# Fitting a two-helix minibinder to a STAS domain

How does a small protein grip a surface that is both greasy and charged? The target here, a STAS domain-containing protein from Betaproteobacteria, offers a site where leucines and alanines lie among arginines and small polar groups. A binder has to cover the nonpolar parts while compensating any polar group it pulls away from water.

Target sequence: MRREGERAVVSGSVTLSNARALLEEGREQLKAGVRTIDLGEVTELDSSLLAVLLAWQREARAANVALVVERLPQGLETIARLYGVEALLSGSPAQH

The starting binder has 66 residues: SSKEDEAWEILDELQDQVFNLADEALKEIEESELSEEEKEKKKKEVKKKINPLLLQPIRIFHNLIS

Computed backbone of the complex, before any changes:
């Protein structure tokens, strides 16, 4: 992922082939002060990206920091809504 | 809450199990003597089988925090 201050941009493909590597990279970025994940440059994805995003949110919760996800792909947003976790991906459970 | 903390821990454990299953299967294919074309075909089949397994932990998590 590419770093823009406290914002990290994920690009390219996120599938089972690289999901663990991306997960570990994001853990390091959270430690380095990243608080926003931008998905607008992701070109290929499967359900592994949803799993990665939730794992990052768990880490942020454990560290008592807020992690914001921007430009969530529509397909992933639909799946997250279906499985009842959309609010966790948008960063604020209190949003309307 | 203790219940919410437990739910997050269960999600983490189940997702890790699915990622481990995927890592082992994909590594075995990559290290095989198959042609690159056959490796790609087998990797696609493994991904198709394992991807649905990633959704079950999320369903369980949602039920625990609902």
């Amino acid at each position: 992922m590419r770093r823009e201050g406290e914002r990290a941009v994920v690009s390219g493909s996120v599938t089972l082939s690289n999901a663990r590597a991306l997960l570990e990279e994001g853990r390091e970025q959270l430690k380095a002060g990243v608080r926003t994940i931008d998905l607008g440059e992701v070109t290929e994805l499967d359900s592994s990206l949803l799993a990665v995003l939730l794992a990052w949110q768990r880490e942020a919760r454990a560290a008592n920091v807020a992690l914001v996800v921007e430009r969530l792909p529509q397909g992933l947003e639909t799946i997250a809504r279906l499985y009842g976790v959309e609010a966790l991906l948008s960063g604020s459970p209190a949003q309307h | 809450s203790s219940k919410e903390d437990e739910a997050w821990e269960i999600l983490d454990e189940l997702q890790d199990q699915v990622f481990n299953l995927a890592d082992e299967a994909l590594k075995e294919i990559e290290e095989s003597e198959l042609s690159e074309e056959e490796k790609e075909k087998k990797k696609k089949e493994v991904k198709k089988k394992i991807n649905p397994l990633l959704l079950q932990p999320i369903r369980i998590f949602h039920n625990l925090i609902s």

All structures here are computed, and every verdict on binding is a prediction drawn from a modeled interface, with nothing measured. Each mutant is made from the running best and compared with it.

## 1. N51H

Problem: Binder Asn51, on helix 2, rests against target Leu16 and Asp46 and hydrogen-bonds to Asp46 and Ser47. What happens with histidine here?

Solution: The mutant ranks worse. His51 touches target Asp46 and Ser47 and keeps a hydrogen bond to Ser47, but loses the Asp46 bond, a backbone bond to Ser47 and the Leu16 contact. The ring probably fits this polar spot less neatly than a compact amide.

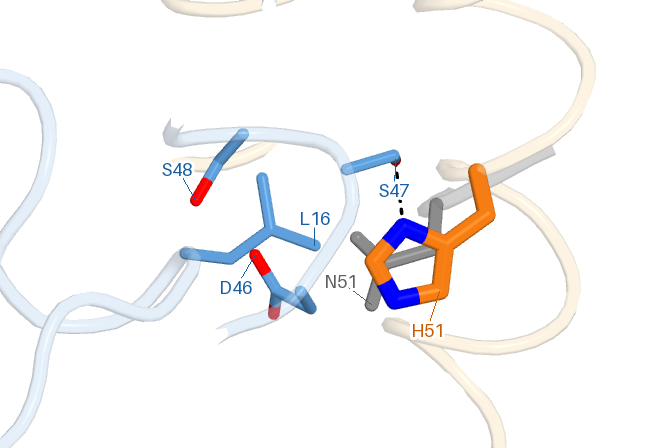
N51H beside target Leu16, Asp46, Ser47 and Ser48, with the old side chain gray, the new one orange and the target's residues blue. Dashes in these pictures mark polar contacts in a single prediction; the text follows the consensus of the predictions, so the two can differ.

## 2. P52K

Problem: Binder Pro52 sits in helix 2 and makes no lasting contact with the target. Does a lysine change anything?

Solution: It ranks better, and P52K joins the running best. Lys52 has no stable partner either, and binder Lys47 and Leu54 even shed some packing, so contacts do not explain the gain. Proline lacks the backbone NH that helices use for hydrogen bonding, and replacing it may relieve strain.

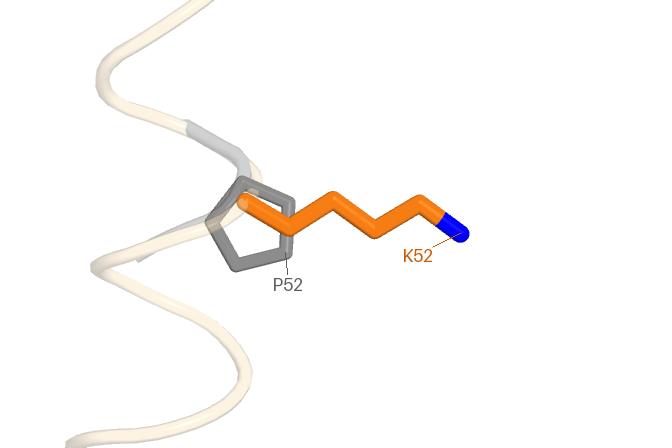
P52K, with no target residue near enough to show.

## 3. L54F

Problem: In the running best, binder Leu54 on helix 2 leans on target Ser48. How does the larger phenylalanine fare?

Solution: This edit ranks worse. The ring reaches target Leu16 and Ala51 as well as Ser48, but neighboring binder Leu55 loses touch with target Ser47. The added bulk may disturb how the helix sits.

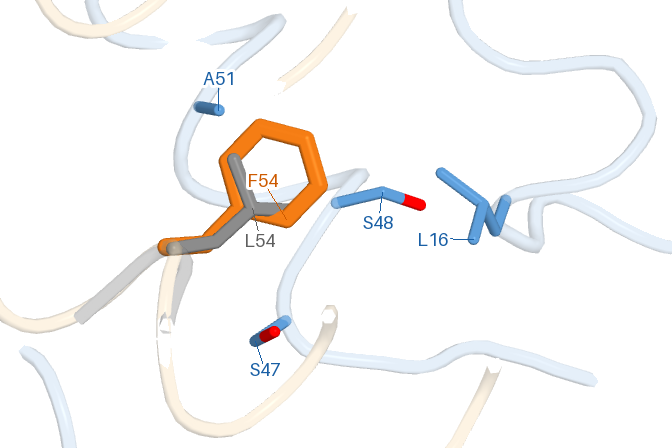
L54F among target Leu16, Ser47, Ser48 and Ala51.

## 4. Q15T

Problem: Binder Gln15, on helix 1, lies against target Ala51 and hydrogen-bonds to its backbone. What does a shorter threonine do?

Solution: The ranking hardly moves, and Gln15 stays. Thr15 only grazes target Ala51, while binder His62 gains a hydrogen bond to the backbone of target Gly84. Either the glutamine's contacts matter little or the new bond offsets their loss.

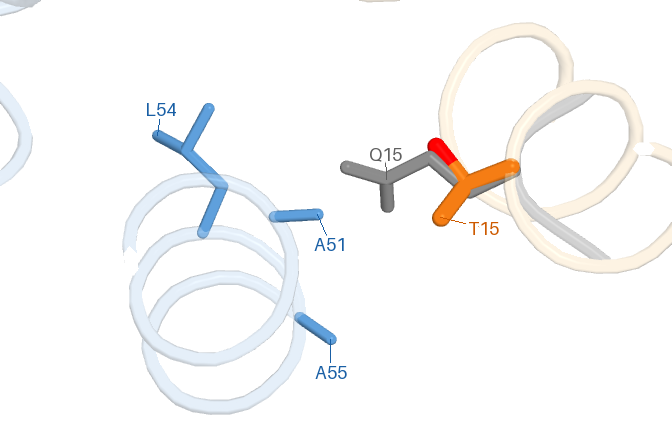
Q15T near target Ala51, Leu54 and Ala55.

## 5. L54G

Problem: Glycine removes the side chain with which binder Leu54 meets target Ser48. How does the design respond?

Solution: It ranks worse. Gly54 holds no consistent contact, and binder Phe19 parts from target Ala51, although some contacts appear elsewhere. Glycine may leave a gap and loosen the helix. Since phenylalanine also falls short, leucine seems to be about the size this space takes.

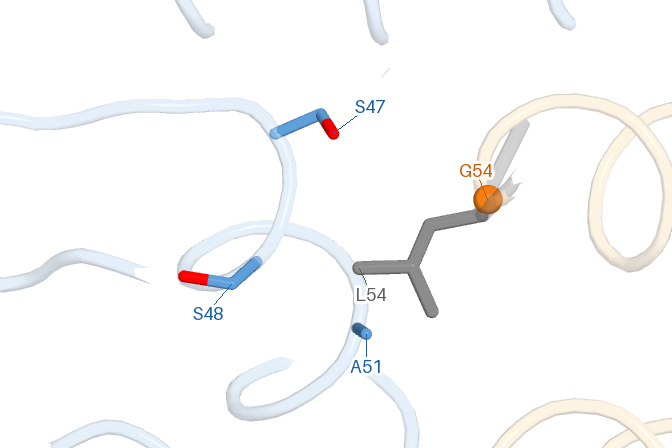
L54G facing target Ser47, Ser48 and Ala51.

## 6. S1Y

Problem: Binder Ser1, in the loop at the start of the chain, just brushes target Arg61. What comes of a tyrosine here?

Solution: The result ranks far worse. Tyr1 finds no regular partner on the target, and the contacts offer no explanation for so large a drop.

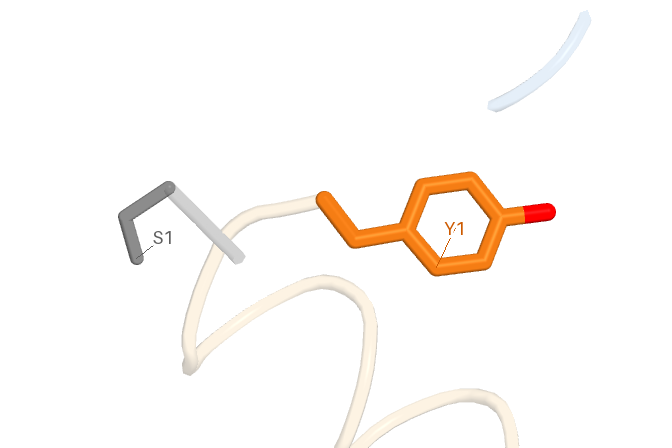
S1Y, with the old binder laid onto the new pose and no target residue close enough to draw.

## 7. F19Y

Problem: Binder Phe19, on helix 1, covers target Leu16, Ala19 and Ala51. Tyrosine adds a hydroxyl to that ring. What is the effect?

Solution: The mutant ranks far worse. Tyr19 keeps target Leu16 and Ala19 but trades Ala51 for Arg20, while binder Asp12 gains a salt bridge to target Arg27. Burying a hydroxyl costs it hydrogen bonds with water, and this nonpolar patch probably offers little in return.

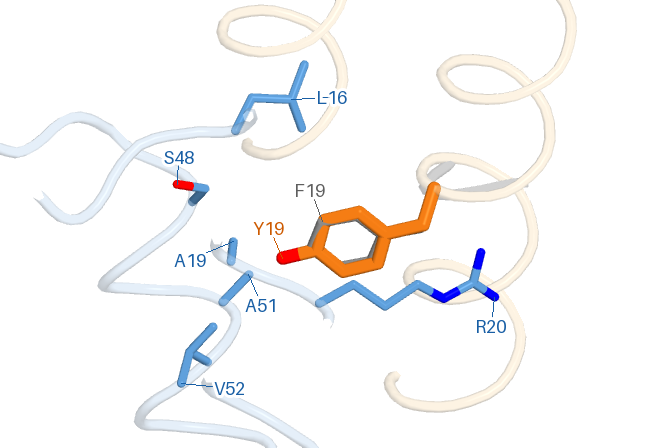
F19Y with target Leu16, Ala19, Arg20 and Ala51 around it.

## 8. E4L

Problem: Binder Glu4, early in helix 1, lies along target Arg61 and forms a salt bridge with it. How does leucine compare?

Solution: Leucine ranks worse. It still touches target Arg61 but cannot pair with the charge. The cost could come from the missing salt bridge or from putting a greasy group in polar surroundings.

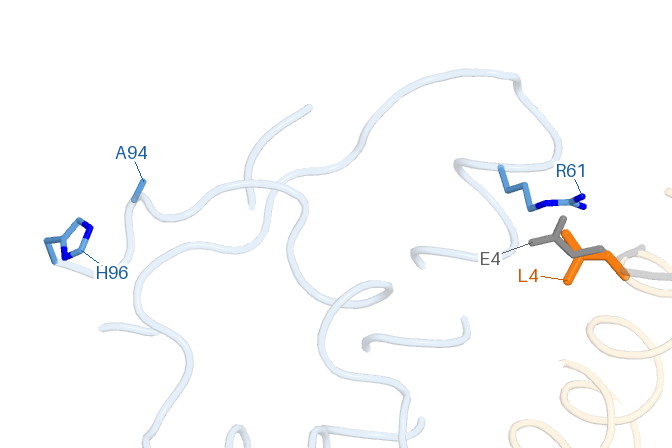
E4L near target Arg61, Ala94 and His96.

## 9. E4Q

Problem: Glutamine keeps the shape of binder Glu4 without the charge that pairs with target Arg61. Where does this mutant land?

Solution: It ranks about level with the running best and is not kept. Gln4 makes no salt bridge and scarcely meets target Arg61. That suggests the bridge is dispensable, and that leucine's nonpolar character is its likelier drawback.

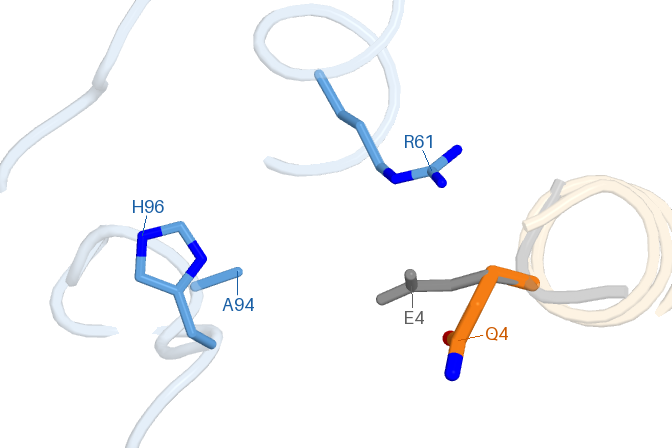
E4Q alongside target Arg61, Ala94 and His96.

## 10. D5V

Problem: Next along helix 1, binder Asp5 also forms a salt bridge with target Arg61. What if it becomes valine?

Solution: The design ranks worse. Val5 loses the bridge and has no persistent target contact. The lost charge pair may be responsible, though valine's branching close to the backbone also makes it a mediocre helix former.

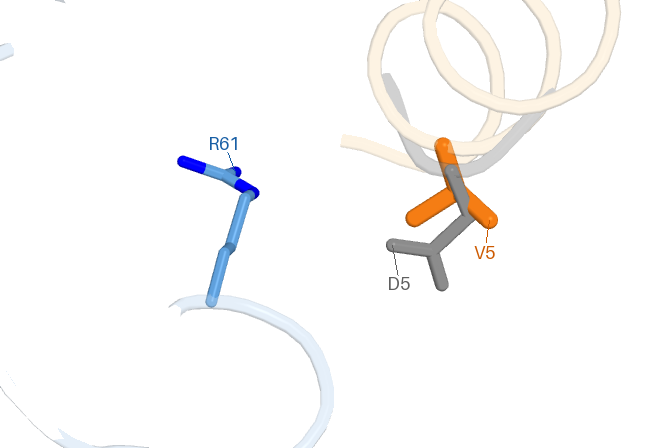
D5V and target Arg61.

## 11. E4D

Problem: Binder Glu4 reaches target Arg61 for both packing and charge pairing. Aspartate carries the same charge on a shorter arm. Does length matter?

Solution: The rank is essentially unchanged, so Glu4 remains. Asp4 loses the bridge and only skims target Arg61. As with glutamine, a polar side chain appears to be enough here.

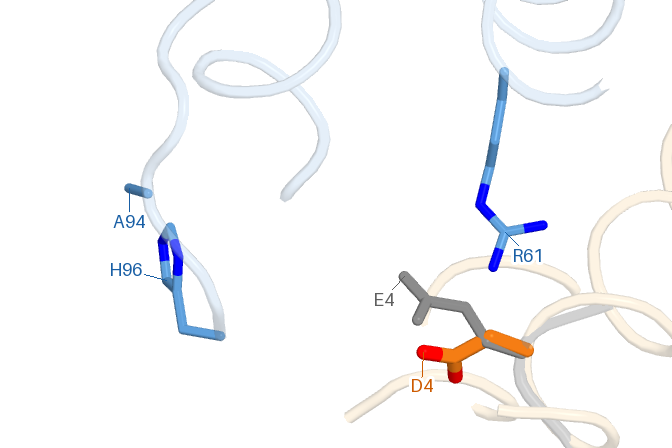
E4D shown with target Arg61, Ala94 and His96.

## 12. H62R

Problem: Binder His62, late in helix 2, sits against target Tyr83 and Gly84. How does arginine do in its place?

Solution: The two rank about the same, and His62 is retained. Arg62 touches the same target residues, so this contact seems not to depend on the histidine ring.

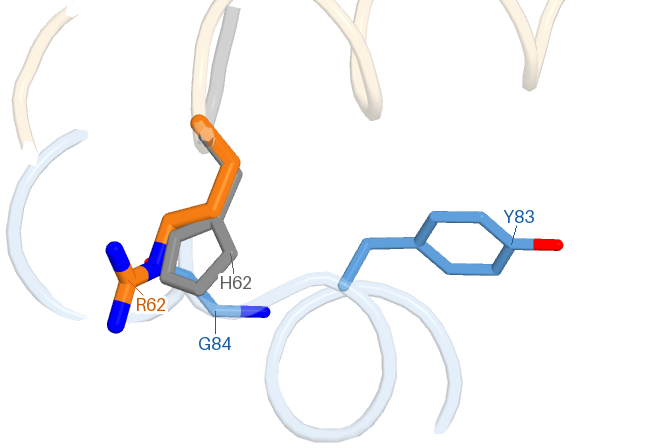
H62R next to target Tyr83 and Gly84.

## 13. N51H with Lys52 in place

Problem: With lysine as its neighbor, binder Asn51 contacts target Asp46 and hydrogen-bonds to Asp46 and Ser47, including the Ser47 backbone. What does histidine do in this setting?

Solution: Here it ranks far worse. His51 keeps the target Asp46 contacts but only part of the bonding to Ser47, and binder Asp16 loses its salt bridge to target Arg20. In both settings histidine thins the hydrogen-bond network, which points to a need for asparagine's geometry.

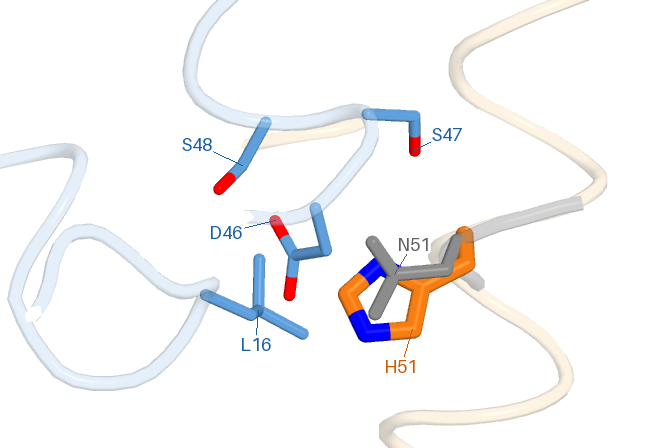
N51H amid target Leu16, Asp46, Ser47 and Ser48.

## 14. W8D

Problem: Binder Trp8, on helix 1, spreads across target Leu54, Arg58, Arg61 and Leu88. What follows from swapping it for a small, acidic aspartate?

Solution: This mutant ranks far worse. Asp8 touches target Arg58 and pairs with Arg61, but reaches neither leucine. Binder Leu11 also comes off target Leu54, and binder Phe19 off target Ala51. The new salt bridge and hydrogen bonds gained elsewhere apparently cannot replace a broad ring that covers leucines and arginines together.

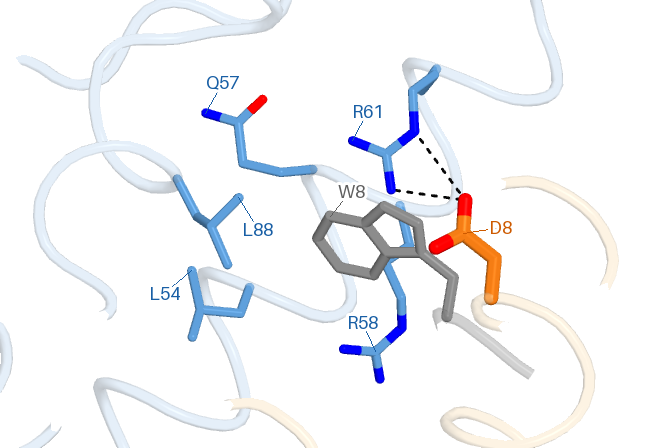
W8D among target Leu54, Gln57, Arg58, Arg61 and Leu88.

## 15. F19K

Problem: The ring of binder Phe19 lies on target Leu16, Ala19 and Ala51. How does a flexible, positive lysine fare there?

Solution: Lysine ranks far worse. The binder cannot be placed reliably, so its new contacts are unknown. Taken with the tyrosine result, this suggests that the patch disfavors polar groups, and nearby target Arg20 may also repel the charge.

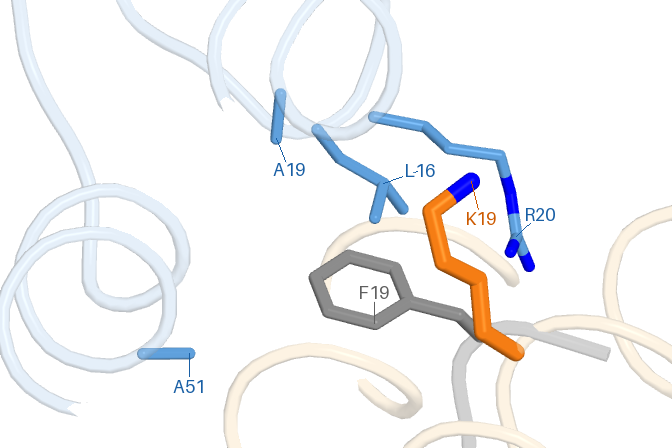
F19K laid onto the earlier design's pose, with target Leu16, Ala19, Arg20 and Ala51.

## 16. F61E

Problem: Binder Phe61, on helix 2, nestles against target Val85 and Leu88. What does glutamate bring?

Solution: The design ranks far worse, and its pose is too uncertain to read contacts from. A likely cause is that a carboxylate is costly to bury against two hydrocarbon side chains, even on a target rich in arginine.

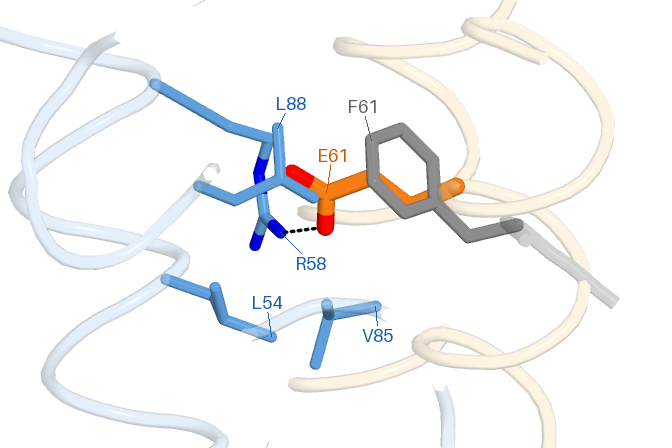
F61E near target Leu54, Arg58, Val85 and Leu88.

## 17. E9D

Problem: Binder Glu9, on helix 1, makes only glancing contact with target Arg58. What happens when it shortens to aspartate?

Solution: The mutant ranks better and becomes the running best. Asp9 forms a salt bridge with target Arg58. Since the charge is unchanged, the gain probably comes from placement, with the shorter, less flexible side chain holding its carboxylate where the arginine can use it.

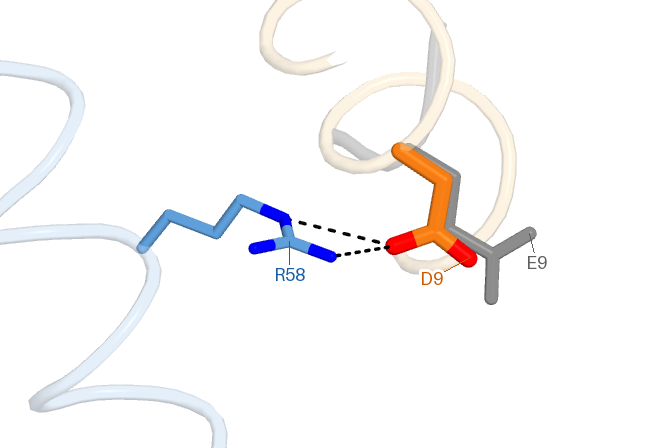
E9D beside target Arg58.

## What this target wants from a binder

The overall best design carries P52K and E9D. It ranks far better than the start, and its interface is predicted with confidence.

Final sequence: SSKEDEAWDILDELQDQVFNLADEALKEIEESELSEEEKEKKKKEVKKKINKLLLQPIRIFHNLIS

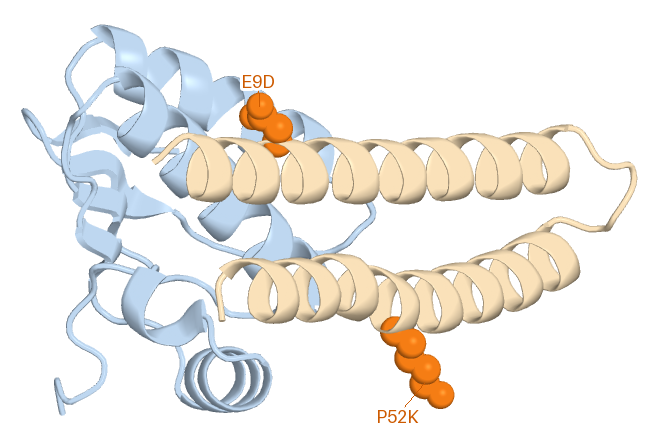
The whole final complex, with the target pale blue, the binder pale orange and the side chains that differ from the start as orange spheres.

The predictions favor a nonpolar center built on three binder rings: Trp8 across target Leu54, Leu88, Arg58 and Arg61, Phe19 on target Leu16, Ala19 and Ala51, and Phe61 on target Val85 and Leu88. Beside them, they favor a medium-sized leucine at binder position 54 and an asparagine at 51 to hydrogen-bond with target Asp46 and Ser47. Binder position 52 does better with lysine than proline, probably for the sake of the helix.

Along helix 1, the modeled interface pairs acids with the target's arginines. The edits support aspartate at binder positions 5 and 9, facing target Arg61 and Arg58. Binder Asp12, Asp16 and Asp23 also form salt bridges, though no mutant tests them. Binder positions 4, 15 and 62 accept the polar replacements tried.

The predictions argue against charged side chains in place of the three rings, and against even a hydroxyl on binder Phe19. They also disfavor histidine at binder position 51, glycine or phenylalanine at 54, the nonpolar edits at 4 and 5 and, for unclear reasons, tyrosine at 1.